Target, a plasmid stabilization protein from Candidatus Magasanikbacteria (possibly one domain of it): MHIFFHRVYLKRFHRLSPFIKRLTERTIQIFKENPFDPRLHNHVLHGSMNGRRAISVTHEVRIIFEEKDSHTIILFLDIGRHDQVY

Starting binder, a 124-residue nanobody: QVQLVESGGGLVQAGDSLRVSCAGSGFTFEDNAMGWFRQAPGKEREFVASIFLERLTDYADSVRGRFTISRDNAESMMYLQMNSLKPEDTAVYYCAASRESFWGSDDEELYDYWGQGTQVTVSS

Co-folded model of the target and the binder:
């Protein structure tokens, strides 16, 4: 599994608190080991976000991503609070 | 105008430690994937370690637990701390950087910029 990071994701990631940045990096490590770990709450998105998925860093902070080419390539598109990324 | 310059290679004995360094210029380290590769005589260049952001690291199985990659974005430096060195670690060590932001790949084709290499020789 290879994870690429969109410019929007990186911009918003760098504005997060140091604590949330550390939790985010740990969440990504869990995701690489098992993308469907129950702690991640990995689920499909719909509507204007169709074709995308989300995982949870905290109960408020989400990563928006999509899967490409046999699910071995992951693109992290966005990160932020639920009301900022949906 | 991206430049990567390795330093810190040398001759050591088996069991010793050595730290190699990579100085970067012409780009911002923060959002670029970086890594170390090595090439022993007569062999293909192989992945050693990679780093993205502060803590997204990966290691080849042959070095896991012995080598530690780190970087200092403020100083534009990347490091490889090599402990418990073995004769099999003898190689030219290359630092590399990508224009891409990624983690979890050992594919050298993802790296756009390469240093000249530094020789590490571990005597038996």
């Amino acid at each position: 599994m290879h994870i690429f990071f969109h410019r929007v994701y990186l911009k918003r990631f760098h504005r997060l608190s140091p604590f949330i940045k550390r939790l985010t990096e740990r969440t990504i490590q869990i995701f690489k080991e098992n993308p469907f770990d129950p702690r991640l709450h990995n689920h499909v998105l719909h509507g204007s976000m169709n074709g995308r998925r989300a995982i949870s860093v905290t109960h408020e902070v989400r990563i928006i991503f999509e899967e490409k080419d046999s699910h071995t390539i992951i693109l992290f598109l966005d990160i932020g609070r639920h009301d900022q990324v949906y | 105008q991206v430049q990567l310059v390795e330093s810190g290679g040398g001759l050591v004995q088996a069991g010793d430690s050595l730290r190699v360094s990579c100085a970067g210029s012409g780009f911002t380290f923060e959002d670029n994937a970086m890594g170390w590769f090595r090439q022993a005589p007569g062999k293909e260049r192989e992945f050693v370690a990679s780093i993205f952001l502060e803590r997204l690291t990966d290691y080849a199985d042959s070095v896991r637990g012995r080598f530690t990659i780190s970087r200092d974005n403020a100083e534009s430096m990347m490091y490889l701390q090599m402990n418990s060195l073995k004769p099999e670690d003898t190689a030219v060590y290359y630092c590399a950087a990508s224009r891409e932001s990624f983690w979890g790949s050992d594919d050298e084709e993802l790296y756009d910029y390469w240093g000249q290499g530094t020789q590490v020789t571990v005597s038996s």

The site joins a target strand (H2 to F5) with helical target residues L10, F13, H14, R22, E25, I28, Q29 and K32. The binder's CDR3 loop pairs with the strand, while CDR1 and CDR2 mainly meet the helices. Nanobody numbering is sequential, and from here on residues are the binder's unless marked as the target's.

Nothing here is measured in a lab: every structure is predicted, and every effect is judged from the modelled interface. Each mutant is built on the parent, the best design so far.

## Mutant 1

Could F52L+S101F cost the binder some of its grip on the target?

Result: Yes, the predicted grip loosens greatly. In the parent, F52 in CDR2 rests against target F5 and L10, and S101 in CDR3 forms a backbone hydrogen bond with target F5. The mutant has no reliable placement, so neither substitution can be singled out.

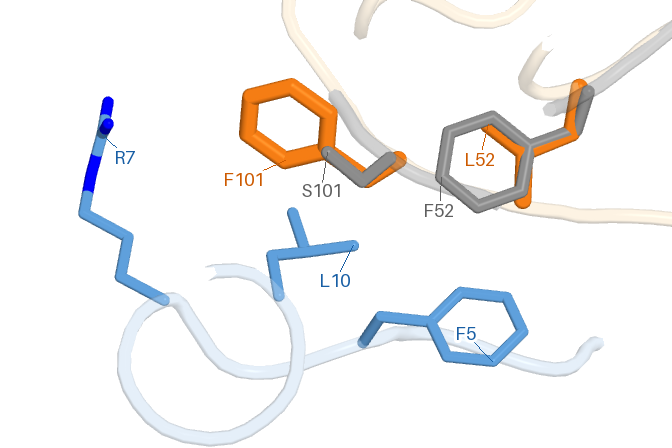
F52L+S101F near target F5, R7 and L10, with old side chains gray, new ones orange and target residues blue. Here and below, any dashes link polar atoms that lie close in one sampled model; the discussion ignores those that don't recur across predictions.

## Mutant 2

Does L53F give the target a stronger partner than the parent?

Result: No, an equivalent one is predicted, so the parent stays. L53 touches target F13. The ring also reaches target L10 and E25, but F52 loses target L10, suggesting a trade with little net gain.

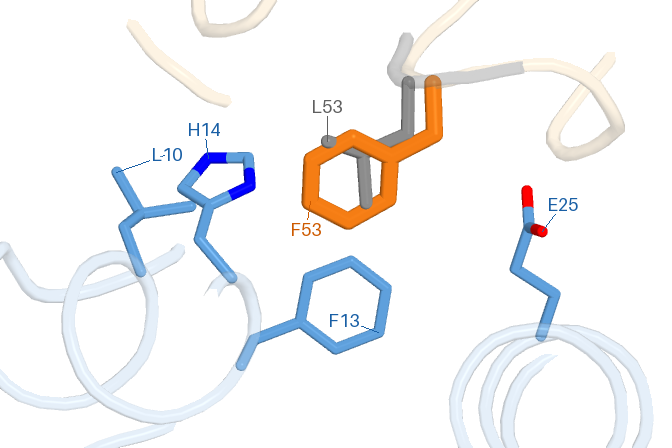
L53F near target L10, F13, H14 and E25.

## Mutant 3

Does the L56I mutant bind more tightly than the parent?

Result: No, predicted binding is far weaker. L56 in CDR2 lies across target E25, I28 and Q29, whereas isoleucine reaches only target E25. Hydrogen bonds from E30 and E54 also disappear. Isoleucine branches nearer the backbone, which probably fits this surface poorly.

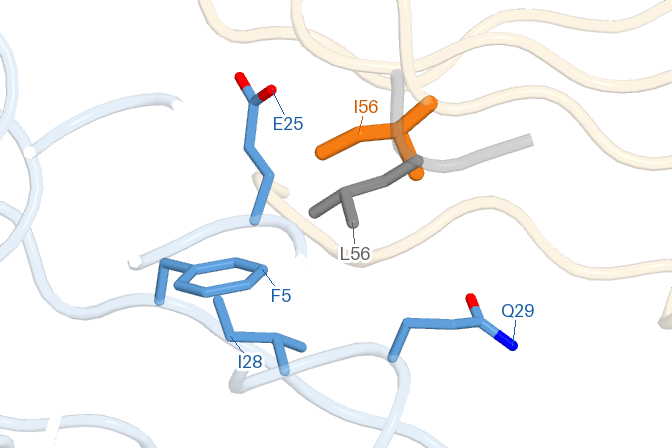
L56I near target F5, E25, I28 and Q29.

## Mutant 4

Following F102I+W103F, how does the binder compare with the parent?

Result: It is predicted to bind better and becomes the parent. I102 keeps the contact with target F4 and adds target H2. F103 retains tryptophan's backbone bond to target I3 and its packing against target I3, I28, Q29 and K32, and adds target F5. The backbone of T57 gains a hydrogen bond to target Q29. The smaller side chains may let CDR3 settle more snugly.

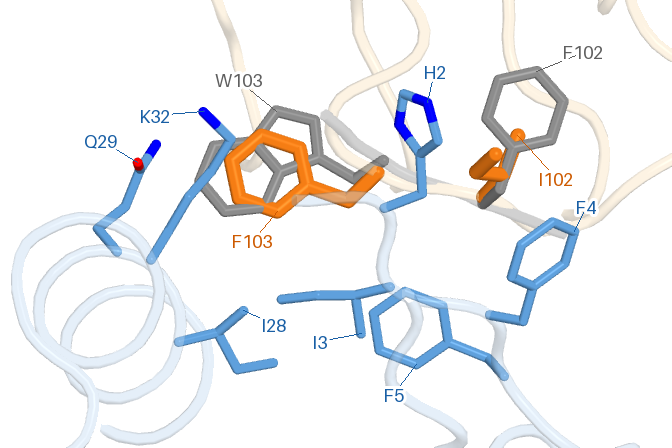
F102I+W103F near target H2, I3, F4, F5, I28, Q29 and K32.

## Mutant 5

Could L53I+S101F+D106A weaken the binder's hold?

Result: Yes, the modelled hold weakens. I53 still touches target F13, A106 gives up a marginal contact with target H2, and F101 adds packing against target F5, R7 and L10. However, E54 and R55 lose their bonds to target E25, including a salt bridge, which may outweigh the new packing.

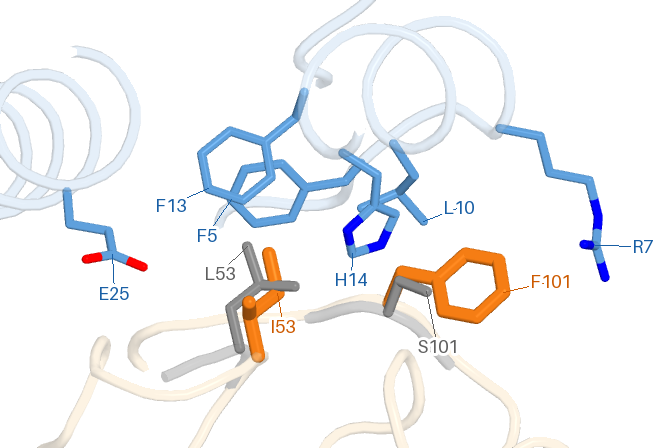
L53I+S101F near target F5, R7, L10, F13, H14 and E25.

## Mutant 6

Does E30R+L53G+E100L offer the target a stronger partner?

Result: Yes, a stronger one is predicted, and all three substitutions carry forward. In CDR1, R30 adds a hydrogen bond to target H14, which E30 only leans against in the parent. G53 gives up target F13, and L100 merely grazes target F4, where E100 packs. The new bond may help, but its effect is not isolated.

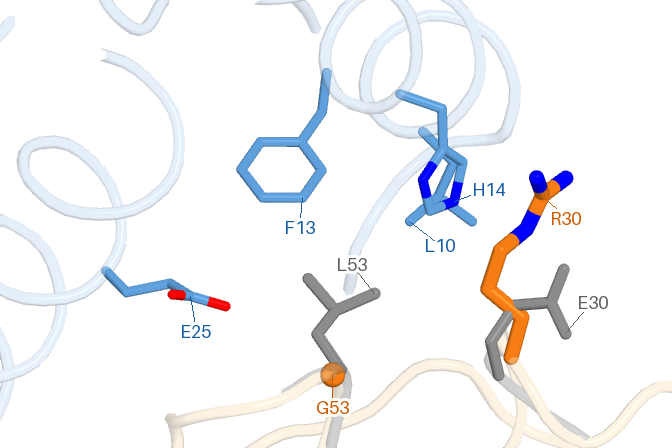
E30R+L53G near target L10, F13, H14 and E25.

## Mutant 7

Is binding tighter with F103W than in the parent?

Result: No, computed binding is weaker. Tryptophan keeps the backbone bond to target I3 but loses target F5, and T57 loses its bond to target Q29. This lone reversal suggests that the smaller ring fits better between strand and helix.

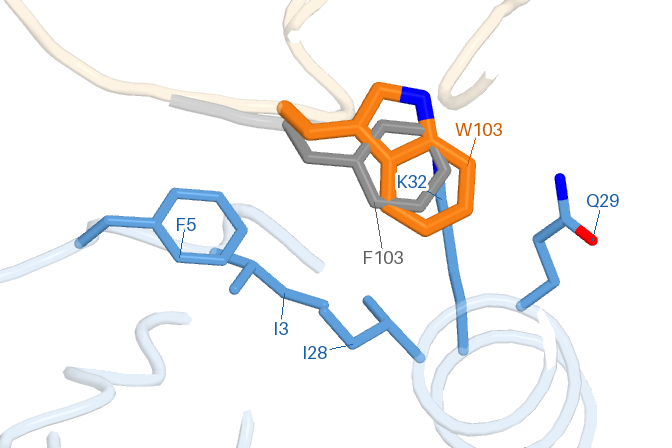
F103W near target I3, F5, I28, Q29 and K32.

## Mutant 8

How does the binder fare after F52P+F103G+D106E?

Result: It is predicted to bind far worse, with no dependable position on the target. D106 only brushes target H2, so the likelier cause is removing the rings at 52 and 103, which both bear on target F5.

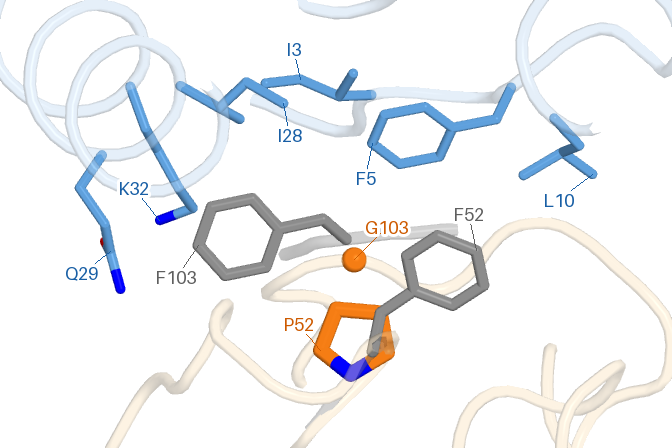
F52P+F103G, laid onto the parent's pose, near target I3, F5, L10, I28, Q29 and K32.

## Mutant 9

Could D31S+T57A+G104A loosen the binder's grip?

Result: Yes, the predicted grip loosens. A57 and A104 keep their backbone bonds to target Q29 and H2, and A104 adds target K32. But S31 loses aspartate's hydrogen bond to target H14 and its contact with target L10, while R55 loses its bond to target Q29. These losses plausibly explain the decline.

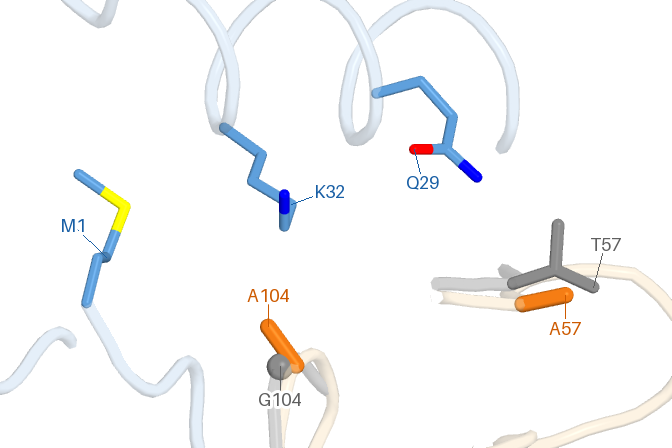
T57A+G104A near target M1, Q29 and K32.

## Mutant 10

Does R30E+S101H+F103W make a stronger partner for the target?

Result: No, a far weaker one is predicted. E30 and W103 preserve the parent's contacts at those positions, and H101 adds packing against target F5 and L10. T57 again loses its bond to target Q29, but the contacts do not explain so large a drop.

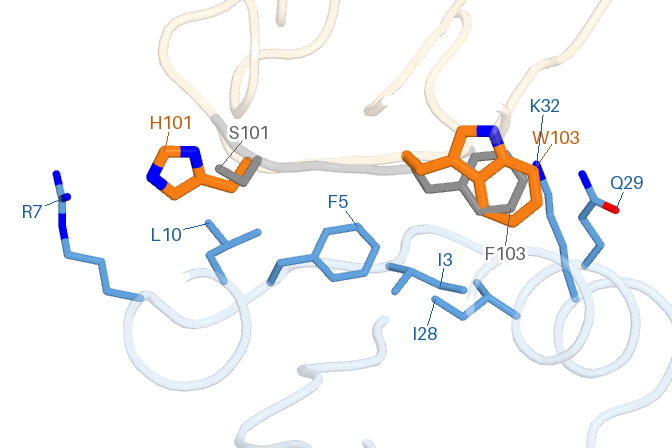
S101H+F103W near target I3, F5, R7, L10, I28, Q29 and K32.

## Mutant 11

Does the R55G mutant hold the target more tightly?

Result: No, modelled binding is far weaker. R55 in CDR2 packs against target R22 and E25, forms a salt bridge with the latter and makes a backbone bond to target Q29. Glycine offers only a backbone bond to target E25. Arginine's reach and charge appear worth the like charge of target R22 nearby.

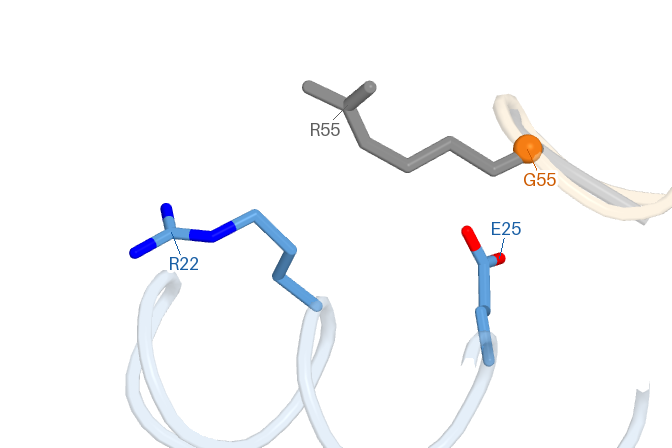
R55G near target R22 and E25.

## Mutant 12

Following D31E+L56Y+L100N, how does binding compare with the parent's?

Result: It is predicted to be far worse, and the complex is too uncertain to read. In the parent, D31 bonds to target H14, L56 sits against target F5, E25 and I28, and L100 skims target F4. Tyrosine may crowd leucine's space, though the other substitutions could contribute.

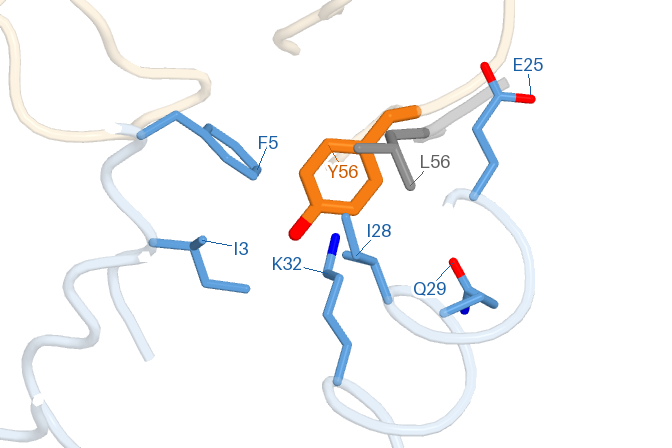
L56Y near target I3, F5, E25, I28, Q29 and K32.

## Mutant 13

Could F52I+D58S+S101R cost the binder some grip?

Result: Yes, a great deal in the prediction, and no trustworthy pose emerges. The substitutions remove the ring against target F5 and L10, remove the charge that pairs with target K32, and enlarge the residue beside the target strand. Any of these could matter.

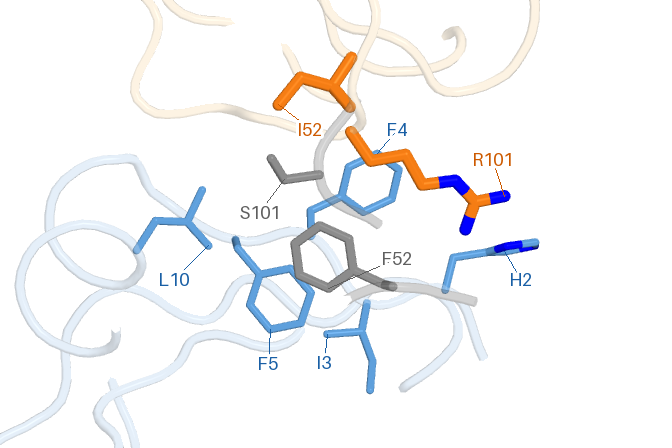
F52I+S101R near target H2, I3, F4, F5 and L10.

## Mutant 14

Does S105A give the target a stronger partner?

Result: Yes, a stronger one is predicted, and it becomes the parent. S105 in CDR3 hardly touches target H2, and alanine makes no lasting contact. Neighboring D106 gains a hydrogen bond to target H2, so the benefit is probably indirect, through loop shape.

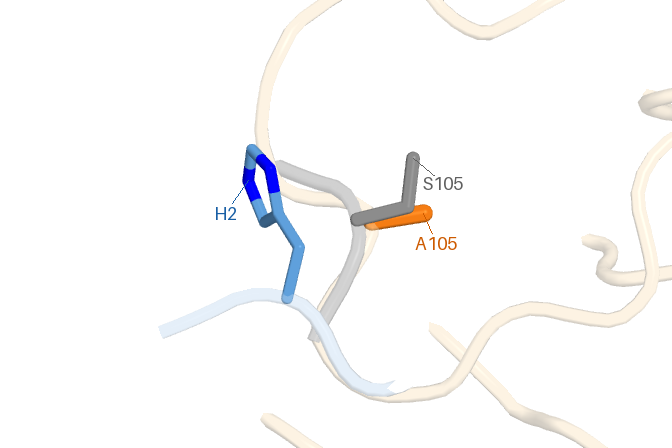
S105A near target H2.

## Mutant 15

Does the D58Y+S101T+G104T mutant bind more tightly?

Result: No, computed binding is far weaker. The threonines add hydrogen bonds to target M1, H2 and F5. However, Y58 replaces the salt bridge to target K32 with packing alone, L56 loses target F5, and D106 and L110 lose target H2. The new bonds apparently cannot compensate.

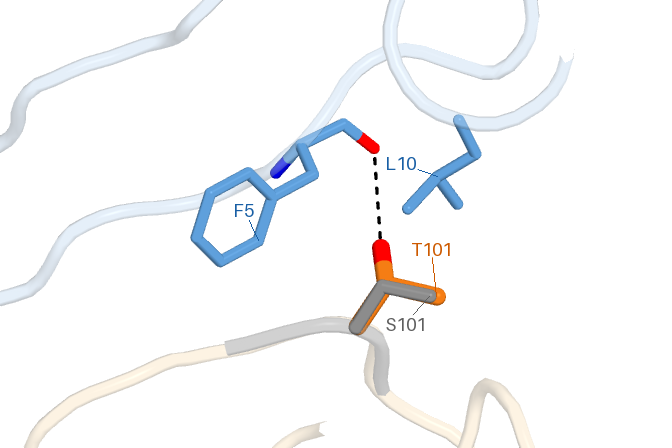
S101T near target F5 and L10.

## Mutant 16

With E54T+R55I+S101R, how does the binder compare with the parent?

Result: It is predicted to bind worse. T54 drops a faint contact with target E25, and R101 adds a hydrogen bond to the target F5 backbone and packing against target L10. I55 still touches target E25 but loses the salt bridge and target R22 and Q29, a likely cost given R55G.

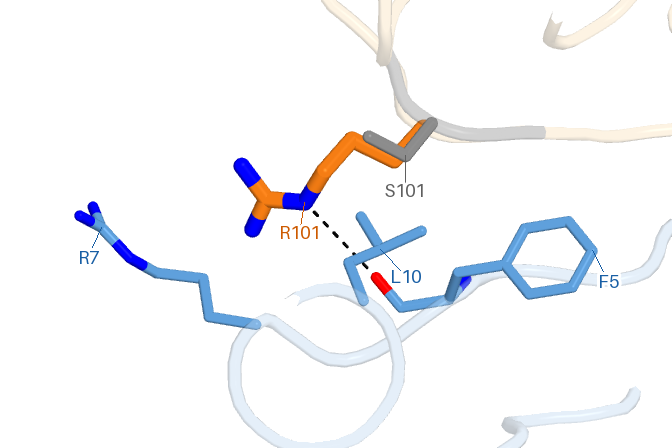
S101R near target F5, R7 and L10.

## What the target wants

The best design is mutant 14, which carries E30R+L53G+E100L+F102I+W103F+S105A. It has a confidently modelled interface and is predicted to bind far better than the start.

Final sequence: QVQLVESGGGLVQAGDSLRVSCAGSGFTFRDNAMGWFRQAPGKEREFVASIFGERLTDYADSVRGRFTISRDNAESMMYLQMNSLKPEDTAVYYCAASRLSIFGADDEELYDYWGQGTQVTVSS

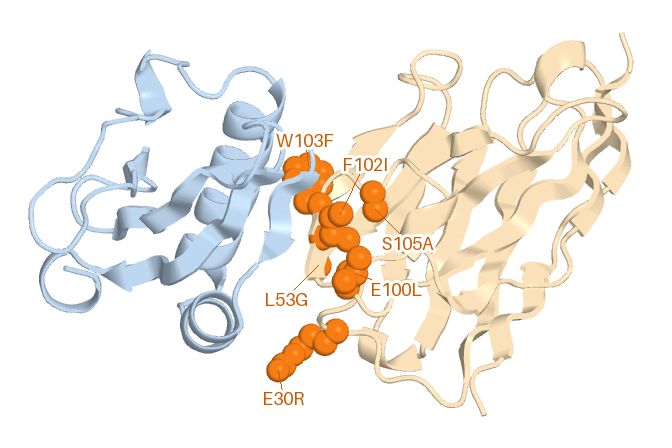
The final complex, with the target pale blue, the binder pale orange and side chains that differ from the start as orange spheres.

The predictions favor a CDR3 that pairs its backbone with the target strand at 101 and 103. Phenylalanine suits 103 better than tryptophan, and I102 covers target H2 and F4. Alanine is preferred to serine at 105, with D106 bonding to target H2.

In CDR2, they favor leucine at 56 against target I28 and arginine at 55 opposite target E25, while 53 needs no side chain. They also support keeping F52 against target F5 and L10, D58 opposite target K32, and R30 and D31 at target H14, although these are tested only in combinations.

The changes to avoid most clearly are isoleucine at 56, glycine at 55 and tryptophan at 103. Enlarging S101 or G104 also looks risky: it can add contacts, yet every such mutant, always with other substitutions present, is predicted to bind worse.